Engineer: The target is an RNA polymerase sigma factor from Pseudomonadota: MHQANASAPAEDPSELIARVCRRDLRAFECLYRDYHPRLTRFLTSMIRRPQLVEEVLNDTMLVVWNQPERYNGASKLSTWIFAIAYRKALMALQRQDDPVDDGRAESRASAEAGPEDELGQRQVRKILLKAIGELSPDHRTVVDLTYFHEIGYREIAEIMDCPVDTVKTRMFHARRHLRRRLAGGLADWL
The starting antibody Fv is: VH: EVQLVQSGAEVKKPGSSVKVSCKASGGAFILSRISWVRQAPGQGLEWMGAITIPSGTTNYAQKFQGRVTITADESTSTAYMELSSLRSEDTAVYYCARQDVFALDLDYWGQGTLVTVSS VL: NFMLTQPHSVSESPGKTVTISCTRSSGDNIDNEVQWYQQRPGSAPTTVIYEGDERPSGVPDRFSGSIDSSSNSASLTISGLKTEDEADYYCQSYGDNPDIMIFGGGTKLTVL

A model of the two together, with the target as the first chain:
């Protein structure tokens, strides 16, 4: 399910969280529906096992339901929720098996390919995801938040609990790696 | 080599809309971010917004938010910029420009499209 | 409403050296996310420096870029000035959101 069928909650996010503070279950359901696909995508970049992704997602949204007053408005609501998810993902990985280092589960392309100009759009997207999956966890997280969640460097720094300059440095190195990796031609990936 | 070819000059009346096309060739369109940059006569470069092709994500400069729509058609390797509610101060040359999604510079530019808004 | 400030114009004689500044007026410190473009009249801009100090293939080595953290500025330096260097020069960087581009106001270089 995508956000299109939640048109009724098109209201201000700060109003939705204020209603959750007043124990309005419908407001929470709207936030849950909005954030479920967004958090799933983000957490999948950190966690290989789908059941653990779902567990961390639900633990995140449980904090939002139980302690909505912890949101103080100093940052965007999305930044606050993503910060909770990031920290819970790190804690979950520390309690379980080692984090998955071999990239995303869906990163390997299996379809046939021709010259770069003849590659299908689906194959090119799989190649990009594989290249991103080769990054170290910290570099991959910054790339994922920037390119797939449209979150700025200051918000990423808040999410990851690090200086803005650290975020910028991680992005610089990640971009350089991806440019080199992809410069050899897309056909080489197949 | 990457080439960007834009649609031709247009003369528009105030209050109307314009849609400029930008066809890319000679490179991997899917690895591109396409920006639109305008330049009014005698003025500097002004970034309007961009579309990141692999994700389909758009970003707009605050000044143009609500008036500009940037789209792309991957099957034809063509990006589009539509600017609505035109005013005389929108008279400018409109450039499309490409960057590799992981590069920082606009490495290829279209030839520019003059849009004149007058009554 | 630019965060990047450039002088409006600079001029210098052929064979000499000119430096064009680009100052970040507020916010984060300037870094290597600065590009420089050259634009001749009637033409689209072309990159002369990217990532602070890198030159694209085909750009003469008399073009160089630098970053000065103490003054929060980037500089484009052109040595051995030639009359074909007469153009408008723009610096460009990014805002807090890395998907938002910011251009400087531009500098007209005149070669006497």
């Amino acid at each position: 399910m995508h956000q299109a069928n939640a048109s009724a909650p098109a209201e201000d996010p700060s109003e939705l969280i204020a209603r959750v503070c007043r124990r309005d279950l419908r407001a929470f359901e709207c936030l849950y529906r909005d954030y479920h696909p967004r958090l799933t995508r983000f957490l999948t970049s950190m966690i290989r096992r789908p059941q653990l992704v779902e567990e961390v997602l639900n633990d995140t949204m449980l904090v939002v339901w139980n302690q909505p007053e912890r949101y103080n408005g100093a940052s965007k609501l999305s930044t606050w929720i993503f910060a909770i998810a990031y920290r819970k993902a790190l804690m979950a990985l520390q309690r379980q098996d080692d984090p998955v280092d071999d990239g995303r589960a869906e990163s390997r392309a299996s379809a046939e390919a021709g010259p770069e100009d003849e590659l299908g759009q689906r194959q090119v997207r799989k190649i990009l995801l594989k290249a991103i999956g080769e990054l170290s966890p910290d570099h991959r997280t910054v790339v994922d938040l920037t390119y797939f969640h449209e979150i700025g460097y200051r918000e990423i720094a808040e999410i990851m609990d690090c200086p803005v300059d650290t975020v910028k440095t991680r992005m610089f190195h990640a971009r350089r790696h991806l440019r080199r990796r992809l410069a050899g031609g897309l056909a080489d990936w197949l | 080599e990457v080439q960007l070819v834009q649609s031709g000059a247009e003369v528009k009346k105030p209050g109307s809309s314009v849609k400029v096309s930008c066809k890319a060739s000679g490179g991997a369109f899917i690895l591109s971010r396409i920006s639109w940059v305008r330049q009014a006569p005698g003025q500097g470069l002004e970034w309007m917004g961009a579309i990141t092709i692999p994700s389909g994500t758009t970003n707009y400069a605050q000044k143009f938010q609500g008036r500009v729509t940037i789209t792309a058609d991957e099957s034809t390797s063509t990006a589009y910029m539509e600017l609505s509610s035109l005013r005389s101060e929108d008279t400018a040359v409109y450039y499309c420009a490409r960057q590799d999604v992981f590069a920082l510079d606009l490495d290829y530019w279209g030839q520019g499209t003059l849009v004149t808004v007058s009554s | 409403n630019f965060m990047l400030t450039q002088p409006h114009s600079v001029s210098e004689s052929p064979g000499k050296t000119v430096t064009i500044s680009c100052t970040r007026s507020s916010g984060d410190n300037i870094d290597n996310e600065v590009q420089w473009y050259q634009q001749r009249p009637g033409s689209a801009p072309t990159t002369v420096i990217y990532e602070g100090d890198e030159r694209p293939s085909g750009v003469p080595d008399r073009f160089s870029g630098s970053i000065d953290s103490s003054s929060n500025s980037a500089s484009l330096t052109i040595s051995g000035l030639k009359t074909e260097d007469e153009a408008d020069y723009y610096c460009q960087s990014y805002g807090d959101n890395p998907d938002i581009m910011i251009f400087g106001g531009g500098t007209k270089l005149t070669v006497l």

Analyst: All structures and binding effects here are computed predictions, not laboratory measurements.

Engineer: Numbering each chain sequentially, VH Pro54 touches target Leu128, and its backbone hydrogen-bonds to Arg125. Would P54G help or hurt the interaction?

Analyst: Neither, really, by prediction. Glycine keeps the backbone bond and loses Leu128, suggesting that the proline ring contributes little.

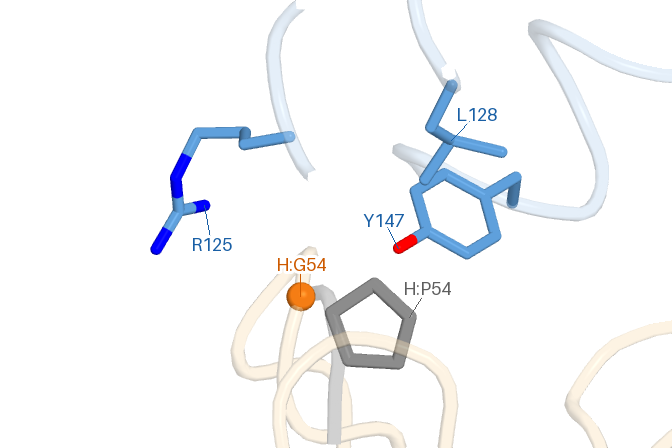
VH P54G near target Arg125, Leu128 and Tyr147, with the old side chain gray, the new orange and target residues blue. Each close-up shows one of several predicted models, with close polar atoms joined by dashes; the text goes by what most predictions agree on, which may be fewer bonds.

Engineer: Replacing that same proline, is the VH P54F mutant going to bind worse?

Analyst: No, it is predicted to bind better, and becomes the parent sequence. Phe54 keeps both contacts and adds target Tyr147 and Phe148, while VH Ser55 and Thr57 gain hydrogen bonds to the Tyr147 backbone. The ring probably fills hydrophobic space that proline and glycine leave empty.

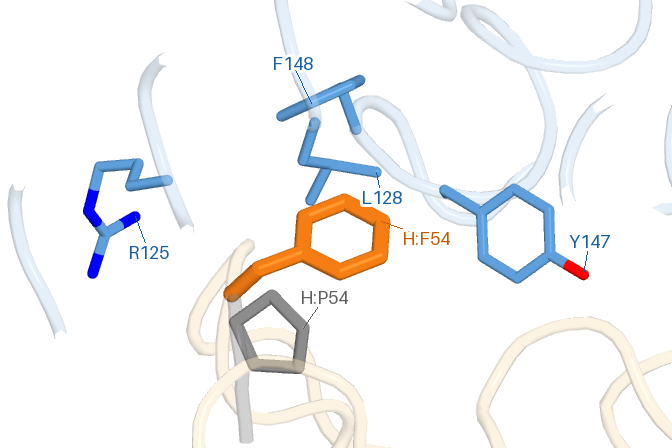
VH P54F beside target Arg125, Leu128, Tyr147 and Phe148.

Engineer: VL Pro98 rests against target Gly152 and Tyr153. Verdict on P98V?

Analyst: Neutral in the predictions, so proline stays. Valine meets target Arg175 instead, and VH Thr57 loses its hydrogen bond, apparently an even trade.

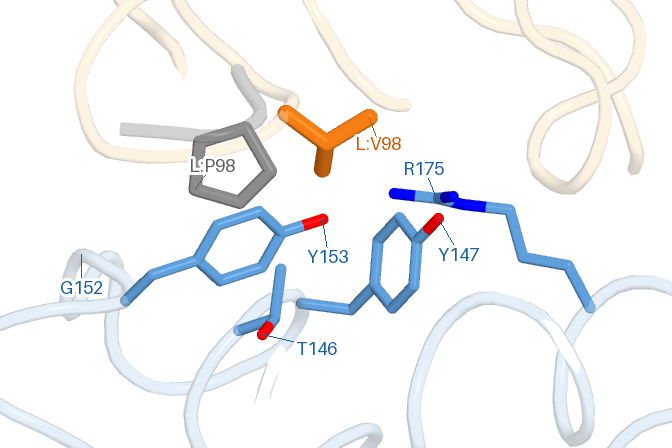
VL P98V with target Gly152, Tyr153 and Arg175.

Engineer: VH Asp100 only grazes target Arg179. What is the expected outcome of D100E relative to the parent sequence?

Analyst: Likely improved, and the swap is carried forward. In this model Glu100 has no stable target contact, and VH Val101 and Phe102 lose backbone hydrogen bonds, so the contacts don't explain the gain.

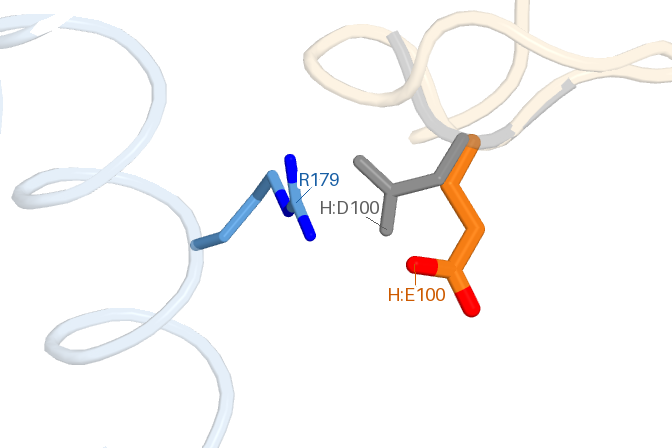
VH D100E near target Arg179.

Engineer: VH Thr57 hydrogen-bonds to the target Tyr147 backbone and touches Phe148 and Glu150. Should I prioritize T57I?

Analyst: No particular reason; predicted binding is about the same. Isoleucine keeps Phe148 and Glu150, but the bonds from VH positions 55 and 57 to target Tyr147 disappear, as does Phe54's contact with it. Extra nonpolar surface may compensate.

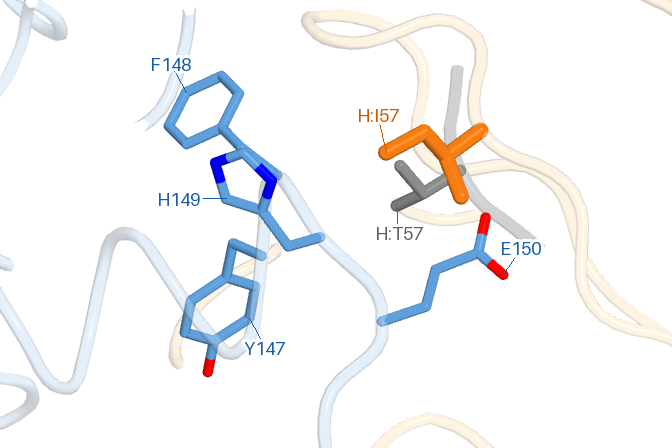
VH T57I beside target Tyr147, Phe148 and Glu150.

Engineer: VL Asp99, in CDR-L3, scarcely reaches target Thr146 and Tyr147. What is the net effect of D99L?

Analyst: A net gain in predicted binding, so it joins the parent sequence. Leucine settles against both residues. A nonpolar side chain probably suits the threonine methyl and tyrosine ring better than a carboxylate, which is costly to strip of water.

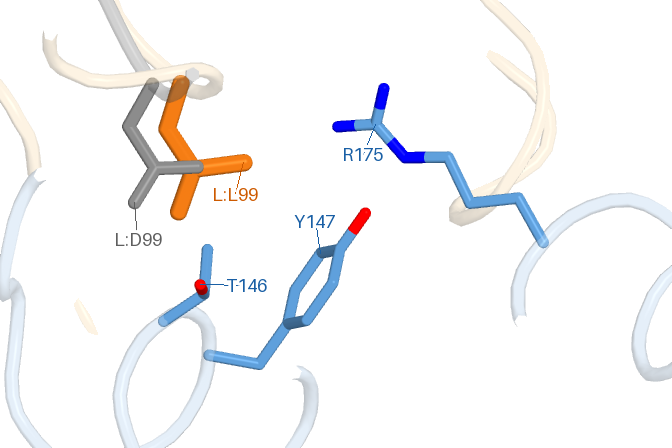
VL D99L with target Thr146, Tyr147 and Arg175.

Engineer: In this parent sequence, VH Thr57 bonds to the target Tyr147 backbone and touches Glu150. Would T57I help or hurt now?

Analyst: Neither, the predictions say, so threonine stays. Isoleucine contacts target Phe148 and Glu150, plausibly exchanging a hydrogen bond for packing of similar worth.

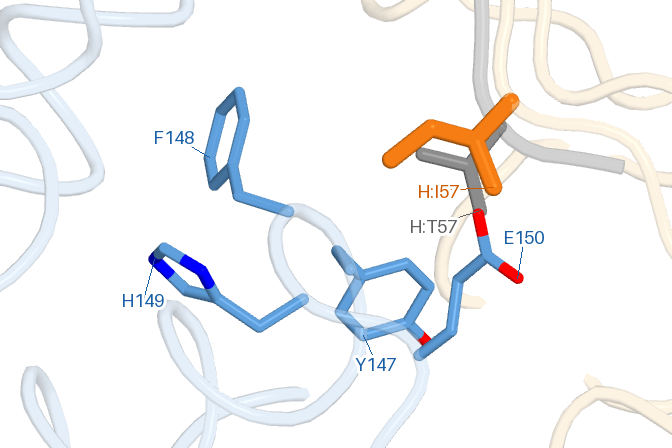
VH T57I near target Tyr147, Phe148, His149 and Glu150.

Engineer: VH Thr58 just brushes target Glu150. Verdict on T58I?

Analyst: Neutral, as modelled. VL Asn97 gains a hydrogen bond to the Glu150 backbone, but isoleucine remains at the fringe, probably too distant to matter.

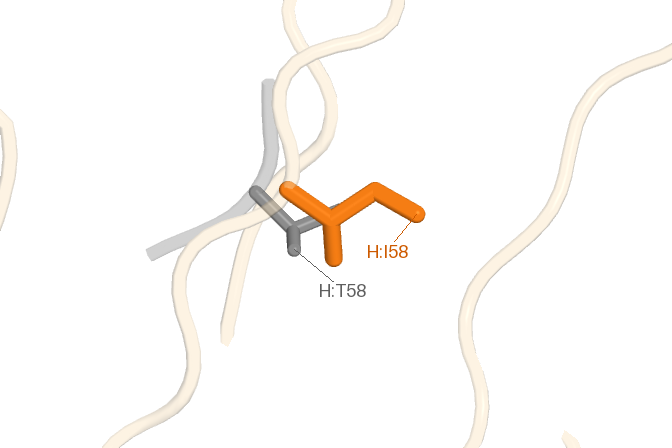
VH T58I, with no target residue close enough to draw.

Engineer: VL Asn97 makes only glancing contact with target Glu150 and Gly152. How is N97P expected to compare with the parent sequence?

Analyst: Likely comparable. Proline and both its neighbours lie against Gly152, but losses include the backbone bond from VL Asp96 to target Tyr153 and a salt bridge that VH Glu100 makes with target Arg179 in the current parent. These changes may cancel.

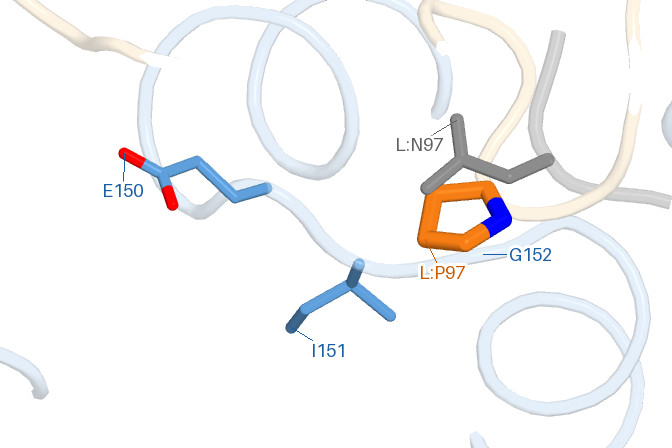
VL N97P beside target Glu150, Ile151 and Gly152.

Engineer: VL Asp28 forms salt bridges with target Arg154 and Lys168. Should I prioritize D28W?

Analyst: No particular reason; computed binding hardly moves. Tryptophan spreads over target Tyr153, Arg154, Val164 and Lys168, and that packing seems only to repay the lost charge pairs.

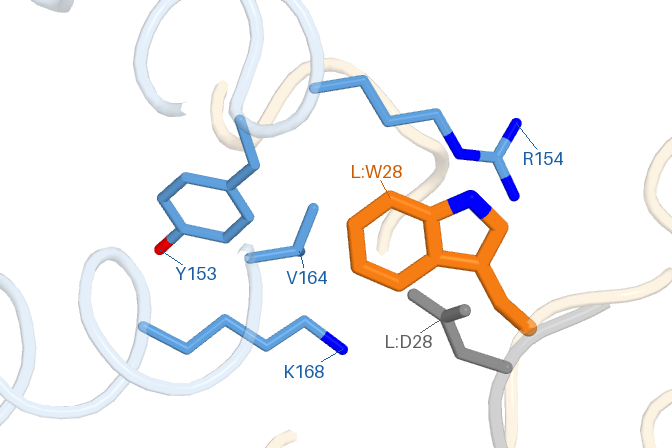
VL D28W with target Tyr153, Arg154, Val164 and Lys168.

Engineer: VH Thr58 still sits at the edge of target Glu150. What is the net effect of T58R?

Analyst: No net effect is predicted. Despite its complementary charge, arginine forms no salt bridge and hardly reaches Glu150, which again suggests a peripheral position.

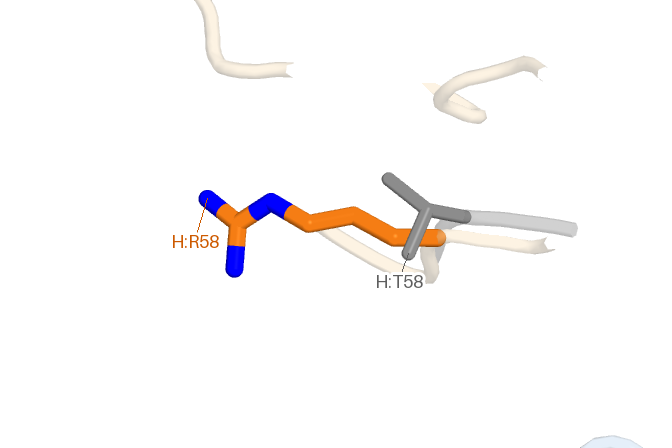
VH T58R, with no target residue within drawing range.

Engineer: VL Leu99 lies against target Thr146 and Tyr147. Would L99K help or hurt?

Analyst: It is predicted to hurt, so leucine stays. Lysine keeps Thr146 and gains a salt bridge with target Glu150, but leaves Tyr147, which also loses its bond from VH Thr57. With both aspartate and lysine trailing leucine, nonpolar contact appears to matter more here than charge.

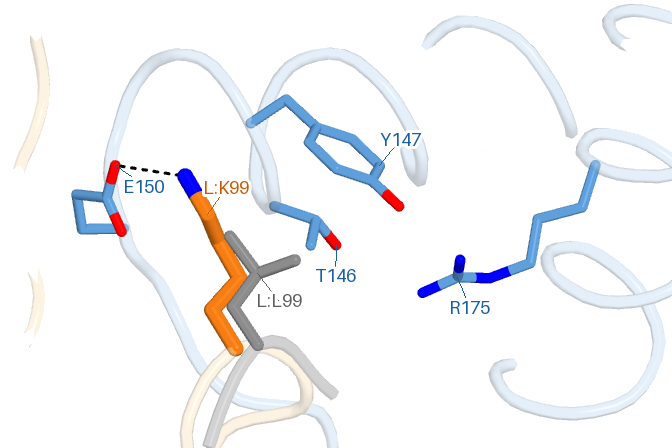
VL L99K near target Thr146, Tyr147 and Glu150.

Engineer: VH Phe102, in CDR-H3, nestles among target Leu128, Tyr147, Arg175, Leu178, Arg179 and Leu182. Is the F102D mutant going to bind worse?

Analyst: Yes, far worse by prediction. Aspartate engages only Arg179, including a salt bridge and a backbone hydrogen bond, while VH Glu100 and Ala103 lose hold of that arginine. A small charged group probably leaves this largely hydrophobic pocket unfilled.

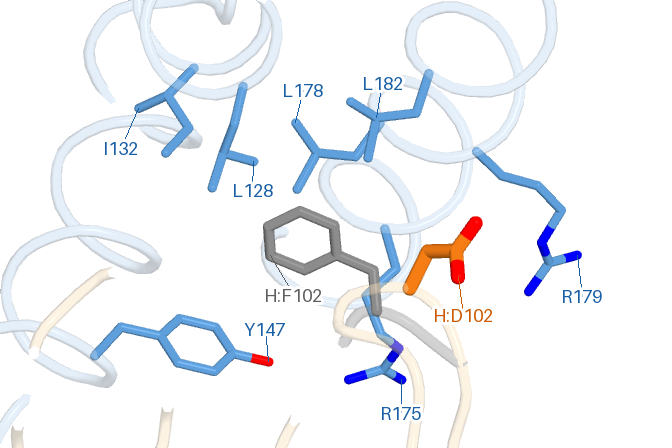
VH F102D among target Leu128, Tyr147, Arg175, Leu178, Arg179 and Leu182.

Engineer: VH Leu31, in CDR-H1, touches target Val124 and Leu128. Verdict on L31V?

Analyst: Computed to be neutral, so leucine stays. Valine keeps Leu128 and trades Val124 for target Leu182, though VH Glu100 loses its salt bridge. Either aliphatic side chain seems to serve.

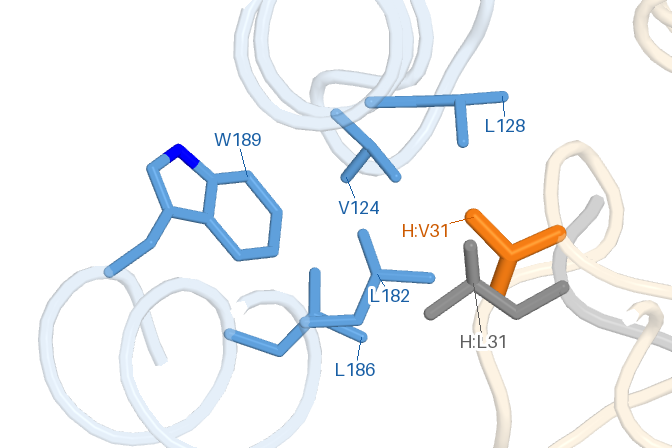
VH L31V beside target Val124, Leu128 and Leu182.

Engineer: Back to VH Phe102, in its pocket of target leucines, arginines and Tyr147. What is the expected outcome of F102L?

Analyst: Likely impaired, by a large margin. Leucine retains target Tyr147, Arg175 and Leu178 and adds a backbone bond to Arg175, but loses Leu128, Arg179 and Leu182. Hydrophobicity alone seems insufficient; the pocket probably needs the ring's reach and flat shape.

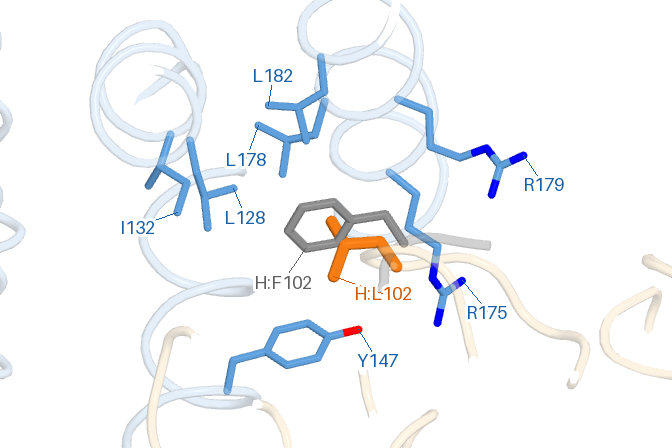
VH F102L among target Leu128, Tyr147, Arg175, Leu178, Arg179 and Leu182.

Engineer: Which design comes out best overall?

Analyst: The one carrying VH P54F, VH D100E and VL D99L, predicted to bind far better than the start: VH: EVQLVQSGAEVKKPGSSVKVSCKASGGAFILSRISWVRQAPGQGLEWMGAITIFSGTTNYAQKFQGRVTITADESTSTAYMELSSLRSEDTAVYYCARQEVFALDLDYWGQGTLVTVSS VL: NFMLTQPHSVSESPGKTVTISCTRSSGDNIDNEVQWYQQRPGSAPTTVIYEGDERPSGVPDRFSGSIDSSSNSASLTISGLKTEDEADYYCQSYGDNPLIMIFGGGTKLTVL

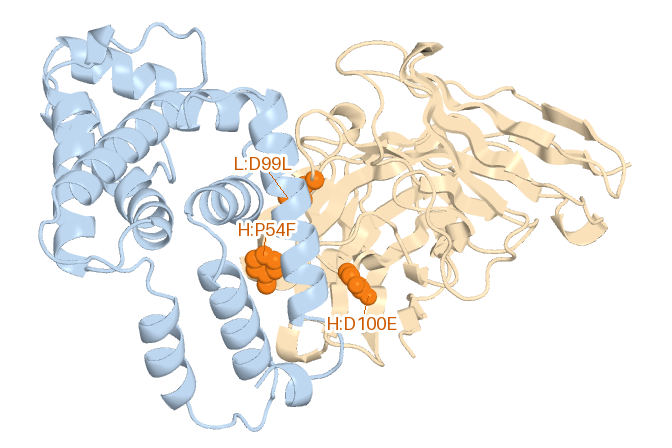
The final complex, with the target pale blue, the binder pale orange and the changed side chains as orange spheres.

Engineer: What does this target want from a binder?

Analyst: The predictions favor covering the hydrophobic helical surface around target Leu128, Tyr147 and Phe148, with phenylalanines at VH 102 and 54 and leucine at VL 99. Glutamate is preferred to aspartate at VH 100, perhaps because it reaches target Arg179, as it does in the final model.

Acidic residues meet the surrounding positive charges: VH Glu74 pairs with target Arg125, and VL Glu33, Glu51 and Asp96 with target Arg175, Arg179 and Arg154 respectively, though no swap tests them. VH 31, 57 and 58 and VL 28, 97 and 98 tolerate the swaps tried without benefit. The predictions argue against a charge at VL 99 and, above all, against giving up the aromatic ring at VH 102.